Side chains at the interface of a minibinder and a Streptomyces SRPBCC family protein

Target, an SRPBCC family protein from Streptomyces: MTHRLRSVGLEYAETAPVRLVFVAEISAPPEAVFEAFADVEGWPRWYRQVKQARATDGGKRREIRLVGGTRFHETVMASDPHERYAYRVDETNAPGLRALLEEWTLRPSGSGGTVVRYVFAVDGTVLLRGAVRALRPGLRRAFHQAVRNLDRMVAAG

Starting binder, 73 residues: MSREELERKLKELKEDQIASYSMLYGIKVNSVKYLKEEGYSEEEVREARDVYSDVLKMSKGIYKREVEKLLAQ

The predicted pose of the binder on its target:
Amino acid sequence: MTHRLRSVGLEYAETAPVRLVFVAEISAPPEAVFEAFADVEGWPRWYRQVKQARATDGGKRREIRLVGGTRFHETVMASDPHERYAYRVDETNAPGLRALLEEWTLRPSGSGGTVVRYVFAVDGTVLLRGAVRALRPGLRRAFHQAVRNLDRMVAAG
Amino acid sequence: MSREELERKLKELKEDQIASYSMLYGIKVNSVKYLKEEGYSEEEVREARDVYSDVLKMSKGIYKREVEKLLAQ
């Protein structure tokens, strides 16, 4: 069963009650990294926790199914070439989730690569917030694995 | 806080715990199954299982503490 979330804006990346922030430097240039983000249906090739991803409404919306059974219906809130890709969750089957926005920002590394910053901005019930905090080490590992996979994918092709 | 409000909050907390725990347990089972099917090592599968097991234990702990807070009011 799914439920609707609060419709937050891009500012939520900085104002959410719970924020997880991860940063990594990879060799892929910002242009190639952004192209991978914008290719929504390609996400499972590099982001292991994403089992299936569909772009709808001309890429303005996303339908995501995670390993483990979580589903997200999302609105793309920013698609700023080579700089930022952000989406808000509008509907989910995750009990207790009230608001979720995810933001990826890209900066040139100075050596031809990219500094990738990811923000997971969330609110929910006390149990949901606790689960998010307990999952932080796992989410951090997933982030680093994902950007390493993305880096390898870009290098191969 | 009135008795009626306390009872309502306890009911909502219990329903949230049941739903959250059931979902987290499903995530554990399905994620472990997926990692095995994709050929991850036994060590990697065990580490993932342990993370979710810890999350499940913490979920119960948070629930117990929140119940205690409500009853102490």

The site combines a largely nonpolar helical stretch of the target, from V126 to R141, with loop and strand residues around V67 to T70 and N93 to G96. The binder meets it with two helices. Every effect on binding described here rests on a computed assessment of a modelled structure, not on an experiment. Each candidate makes substitutions in the best design so far and is compared with it.

Binder N30, in helix 1, rests on target G68, and binder V55, in helix 2, on target A134 and L135. Do N30S and V55I together reduce affinity?

Prediction: Yes, affinity seems to fall sharply. No reliable bound arrangement emerges, so contacts cannot explain the loss or assign it to either substitution.

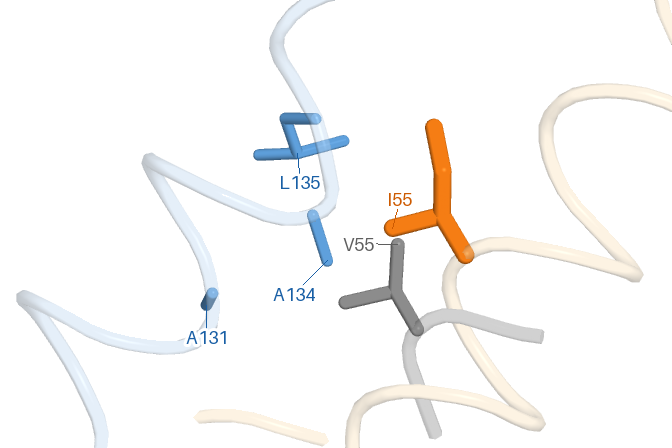
V55I near target A131, A134 and L135, with the old side chain gray, the new one orange and target residues blue. Here and below, any dashes link polar atoms that lie close in one sampled model; the text goes by what most predictions agree on, which may be fewer bonds.

Consider D16Y, L24F and V55L. Binder D16 hydrogen bonds to target T125 and touches L127, while the other two meet target A131, A134 and L135. Does the set raise, lower or preserve binding?

Prediction: It lowers it greatly, leaving the binder's placement uncertain. All three side chains grow, so crowding is one possible cause.

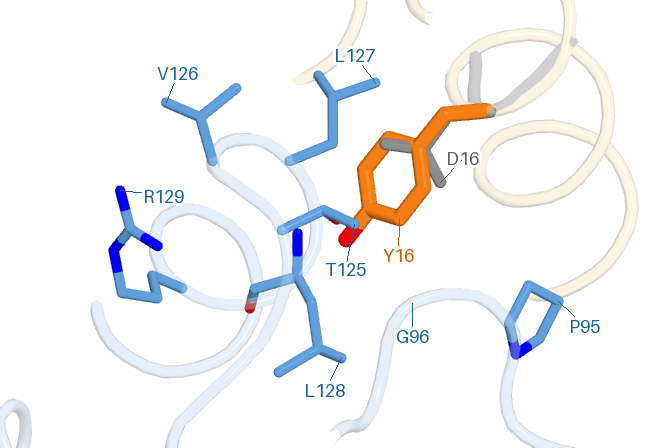
D16Y, laid onto the earlier design's pose, near target P95, T125 and L127.

What is the expected effect of D16L with Q17R? These helix 1 substitutions replace the hydrogen bond partner of target T125 and a glutamine that grazes target L127.

Prediction: Diminished binding, again without a dependable pose. Both candidates lacking D16 fare poorly, which hints that its hydrogen bond matters, though neither isolates it.

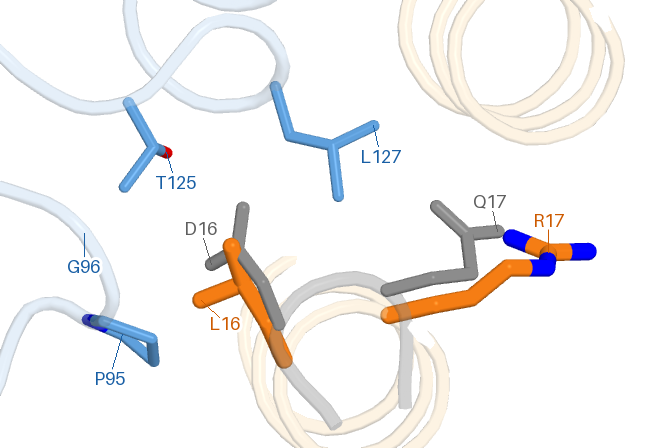
D16L and Q17R near target P95, G96, T125 and L127.

Binder M23, in helix 1, lies against target loop residues A94 and P95. For binding, is M23F an upgrade or a downgrade?

Prediction: A large upgrade, and it is carried forward. F23 keeps both contacts and adds target T70 and N93, although binder L24 loses target A131. Reaching across from the loop to the neighbouring strand probably accounts for the gain.

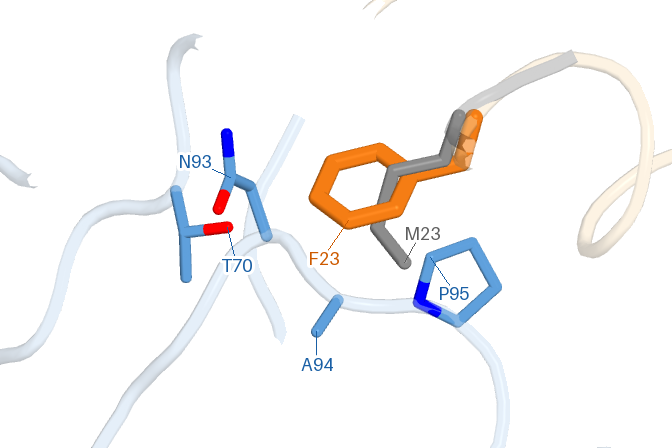
M23F beside target T70, N93, A94 and P95.

Binder S31, in helix 1, skims target V67 and G68, and binder M58, in helix 2, touches target A134. Do S31T and M58E reduce affinity?

Prediction: No, affinity seems to increase, and both are kept. T31 settles against target V67, plausibly through its added methyl group, while E58 still meets A134. Either substitution could be responsible.

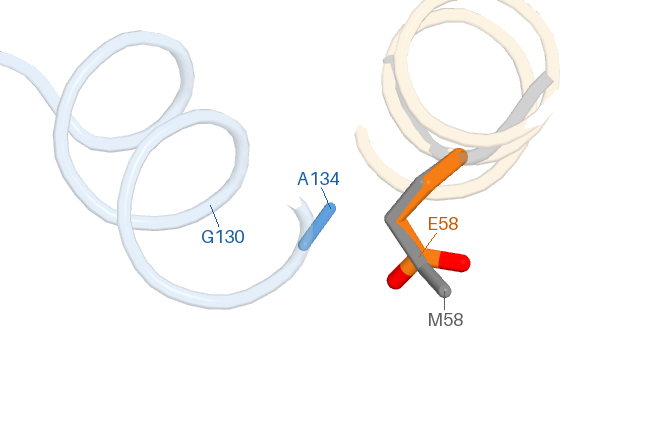
M58E beside target G130 and A134.

Consider F23R with V51L. Binder F23 covers target T70 and N93 to P95, while binder V51, in helix 2, hardly reaches target L135 and R141. Is binding raised, lowered or preserved?

Prediction: Lowered by a wide margin. L51 gains packing against target L135 and G138. R23 hydrogen bonds to the target N93 backbone and retains P95, but loses T70 and A94. Those losses, and the cost of partly burying a charge, make arginine the likelier culprit.

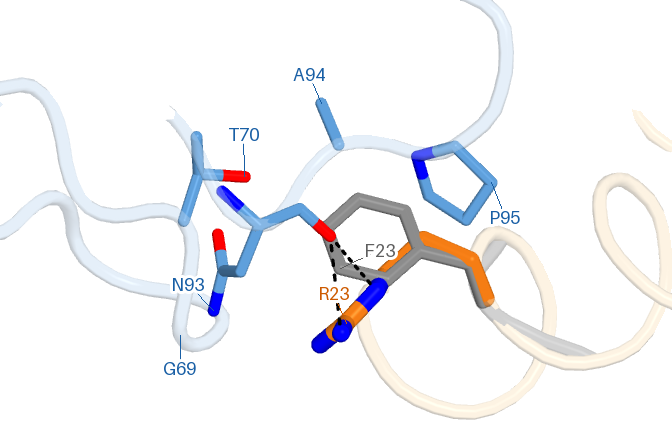
F23R near target T70, N93, A94 and P95.

What should S20I, V51F and S59F do to binding? The old side chains only brush the target: S20 in helix 1 at P95 and L127, V51 at L135 and R141, and S59 in helix 2 at L127.

Prediction: They should enhance it, and all three are carried forward. I20 nestles against target P95, L127 and L128, F51 against L135, P137 and G138, and F59 against L127 and A131. Binder L13, Q17 and Y63 also close in on target L127, while binder I62 leaves it and binder V55 leaves target A131. Larger hydrophobic side chains probably bury more nonpolar surface, but their separate shares are unknown.

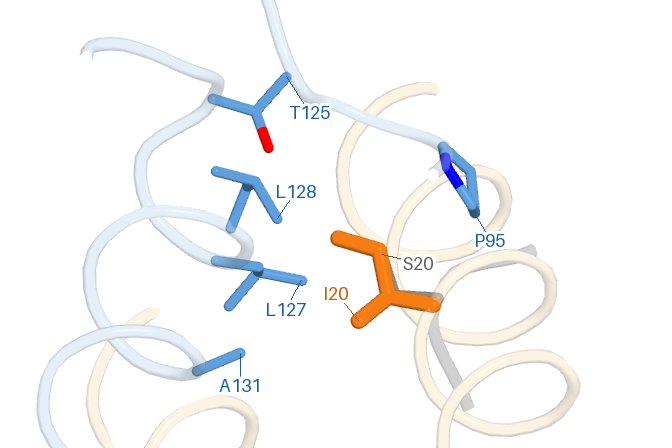
S20I among target P95, L127 and L128.

Binder A19, in helix 1, touches target P95. Is A19M an upgrade or a downgrade?

Prediction: Neither; a sideways move, so alanine stays. The longer methionine still meets only P95, apparently finding nothing more to cover.

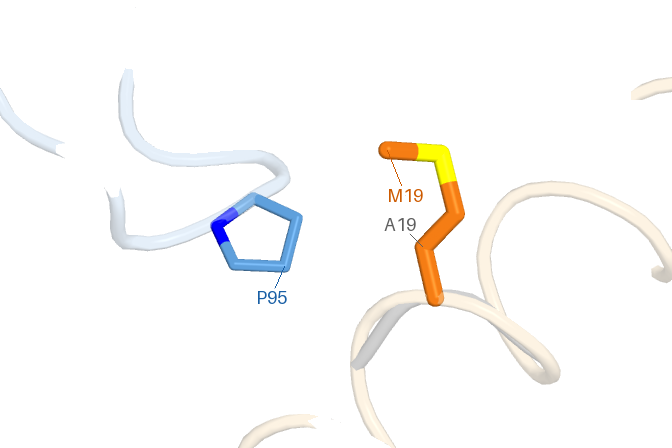
A19M beside target P95.

Binder I62, in helix 2, sits against target G130. Does I62M reduce affinity?

Prediction: No, affinity seems steady. M62 keeps that contact, while binder D16 loses its packing against target L127. A branched side chain appears unnecessary here, though I62 is retained.

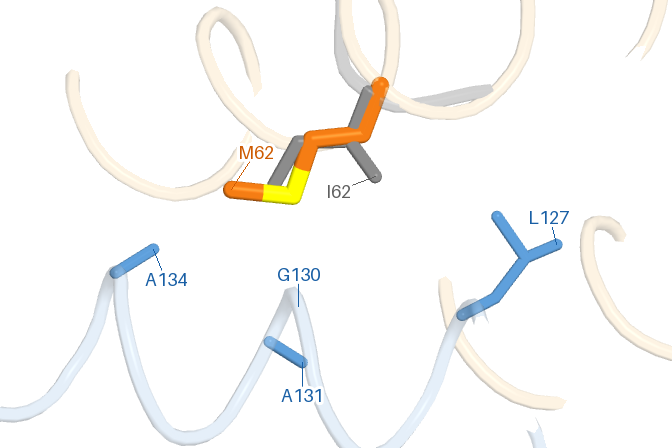
I62M near target L127, G130, A131 and A134.

Consider K9R, A19G and R49S. Of these binder residues, only A19 holds a steady contact, with target P95. Does the set raise, lower or preserve binding?

Prediction: It preserves it, and none is adopted. G19 scarcely reaches P95. Taken with A19M, this suggests that the side chain at 19 contributes little.

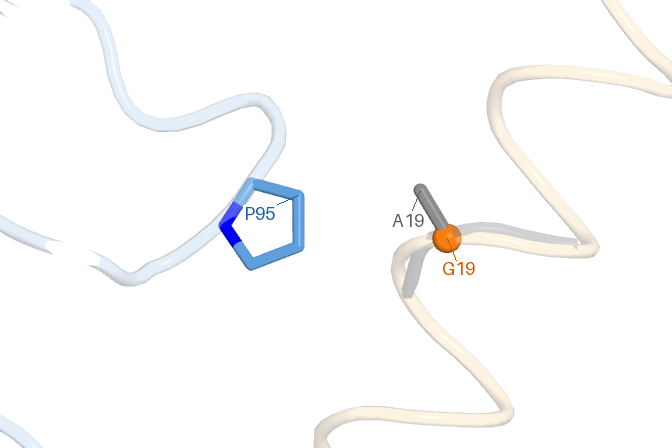
A19G beside target P95.

Binder F23 spans target T70 and N93 to P95, and binder F51 covers target L135, P137 and G138. What effect is expected from F23Y with F51E?

Prediction: Essentially none, so both phenylalanines stay. Y23 hydrogen bonds to target T70 and still lies on A94 and P95. E51 hydrogen bonds to the target G138 backbone and forms a salt bridge with R141. These polar interactions may offset the lost packing.

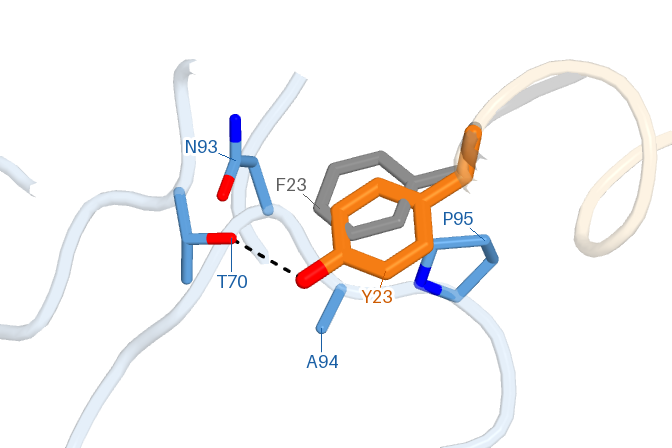
F23Y beside target T70, N93, A94 and P95.

In helix 1, binder I27 meets target G68 and binder T31 meets target V67. Is I27N with T31V an upgrade or a downgrade?

Prediction: Neither, and the pair is left behind. N27 keeps G68, V31 only grazes V67 and G68, and binder Y52 loses target L135. The contacts do not explain why these losses cost so little.

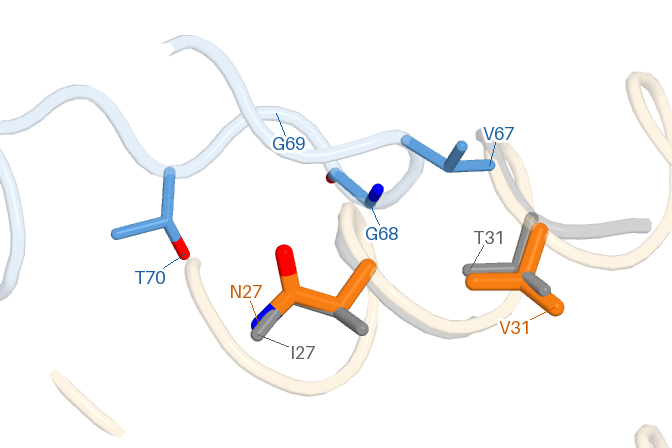
I27N and T31V along target V67, G68, G69 and T70.

Does I62V, which shortens the binder side chain against target G130, reduce affinity?

Prediction: No, affinity seems unchanged, and I62 stays. Valine reaches G130 just as isoleucine and methionine do, so exact size probably matters little.

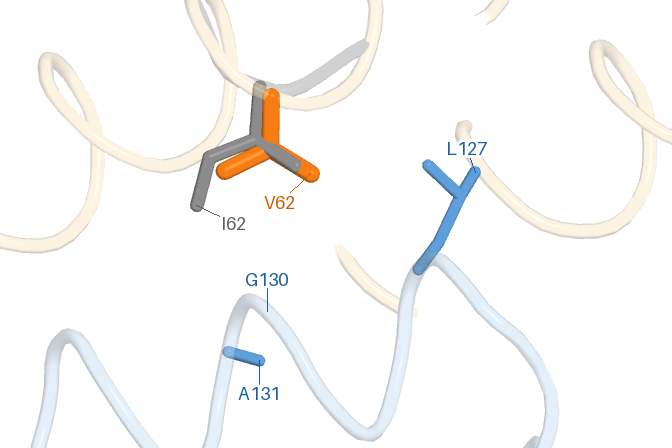
I62V near target L127, G130 and A131.

Consider I20L, N30S and Y34I, all in helix 1. Binder I20 touches target P95, L127 and L128, binder N30 hydrogen bonds to the target G68 backbone, and binder Y34 leans on target V67. Is binding raised, lowered or preserved?

Prediction: Lowered. L20 loses P95, S30 touches G68 without the hydrogen bond, and I34 keeps V67. Binder E66 also loses target L127. Leucine's different branching or serine's shorter reach may be to blame. Both candidates containing N30S do worse, but neither tests it alone.

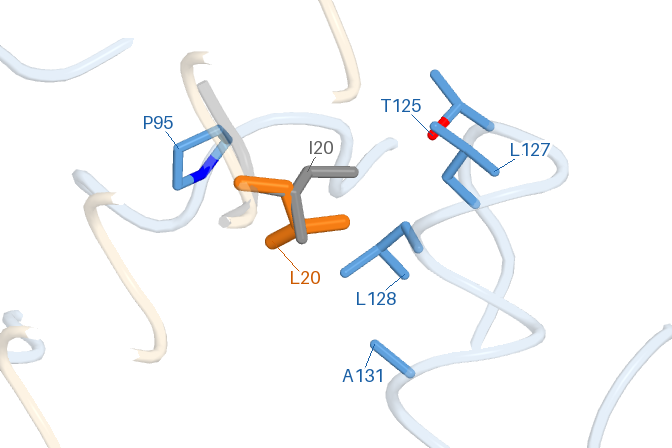
I20L among target P95, L127 and L128.

Binder L35, in helix 1, has no lasting contact with the target. What is the expected effect of L35A?

Prediction: No appreciable effect, so L35 stays. Alanine makes no steady contact either, as fits a position outside the interface.

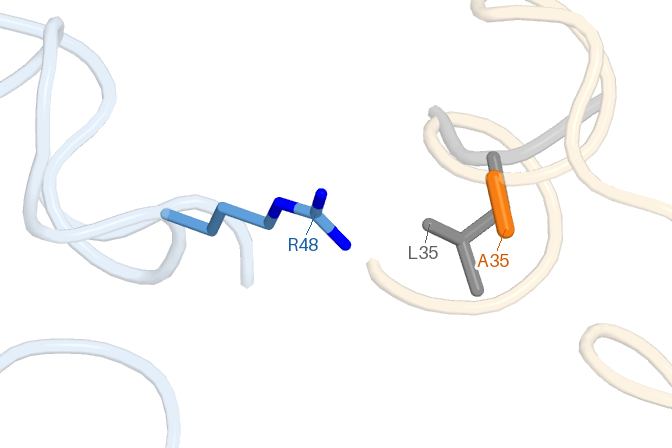
L35A with target R48.

Binder Y34 touches target V67, binder F51 covers target L135, P137 and G138, and binder E58 meets target A134. Is the Y34F, F51Y, E58L candidate an upgrade or a downgrade?

Prediction: A sideways move, and it is not adopted. F34 and L58 keep the same partners, suggesting that neither the hydroxyl at 34 nor the charge at 58 is essential. Y51 loses P137 but hydrogen bonds to the backbone of target L135 and G138, perhaps an even trade.

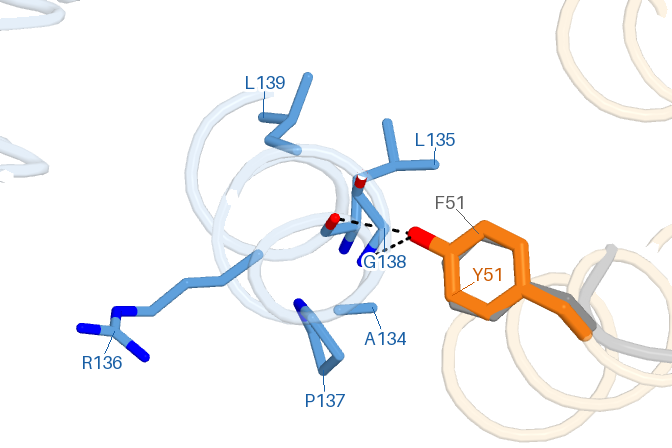
F51Y near target L135, P137 and G138.

Does F23Q, which removes the binder's ring from target T70 and N93 to P95, reduce affinity?

Prediction: No, affinity seems steady, and F23 stays. Q23 hydrogen bonds to target T70 and lies against A94 and P95, so a ring appears optional. Phenylalanine, tyrosine and glutamine all engage T70, whereas methionine and arginine do not, which may be the distinction that matters.

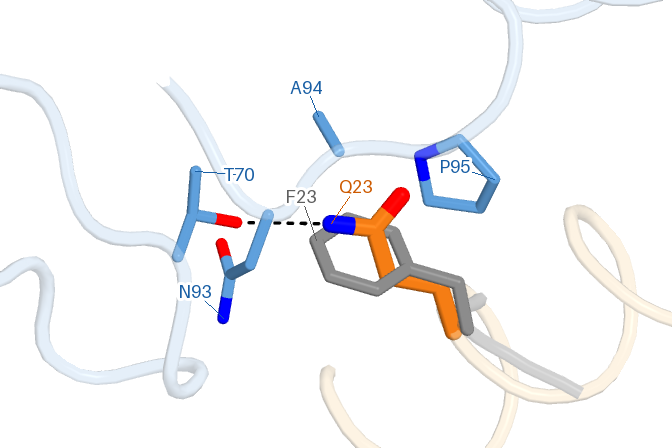
F23Q beside target T70, N93, A94 and P95.

The best design overall carries S20I, M23F, S31T, V51F, M58E and S59F. Its interface is modelled with confidence, and it is predicted to bind far better than the start.

Final binder: MSREELERKLKELKEDQIAIYSFLYGIKVNTVKYLKEEGYSEEEVREARDFYSDVLKEFKGIYKREVEKLLAQ

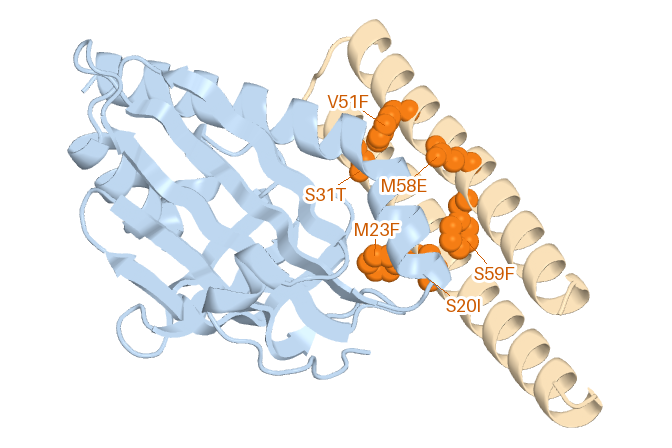
The final complex, with the target pale blue, the binder pale orange and side chains that differ from the start as orange spheres.

The predictions favor a side chain at binder position 23 that covers target A94 and P95 while reaching T70, by packing or by a hydrogen bond. They also favor hydrophobic bulk around target L127, supplied by binder I20 and F59, though these improve the design only as part of a group with F51. Position 51 appears to accept either an aromatic ring on the target helix or a glutamate paired with target R141. Binder positions 19, 35 and 62 tolerate the substitutions tried, as do 27, 31 and 58 in combinations.

On less direct evidence, the predictions favor keeping binder D16 and N30 as hydrogen bond partners for target T125 and G68, a compact valine at 55 and an aromatic ring at 34. They argue against arginine at 23, bulky replacements at 16 or 55, and serine at 30, each of which appears only alongside other substitutions.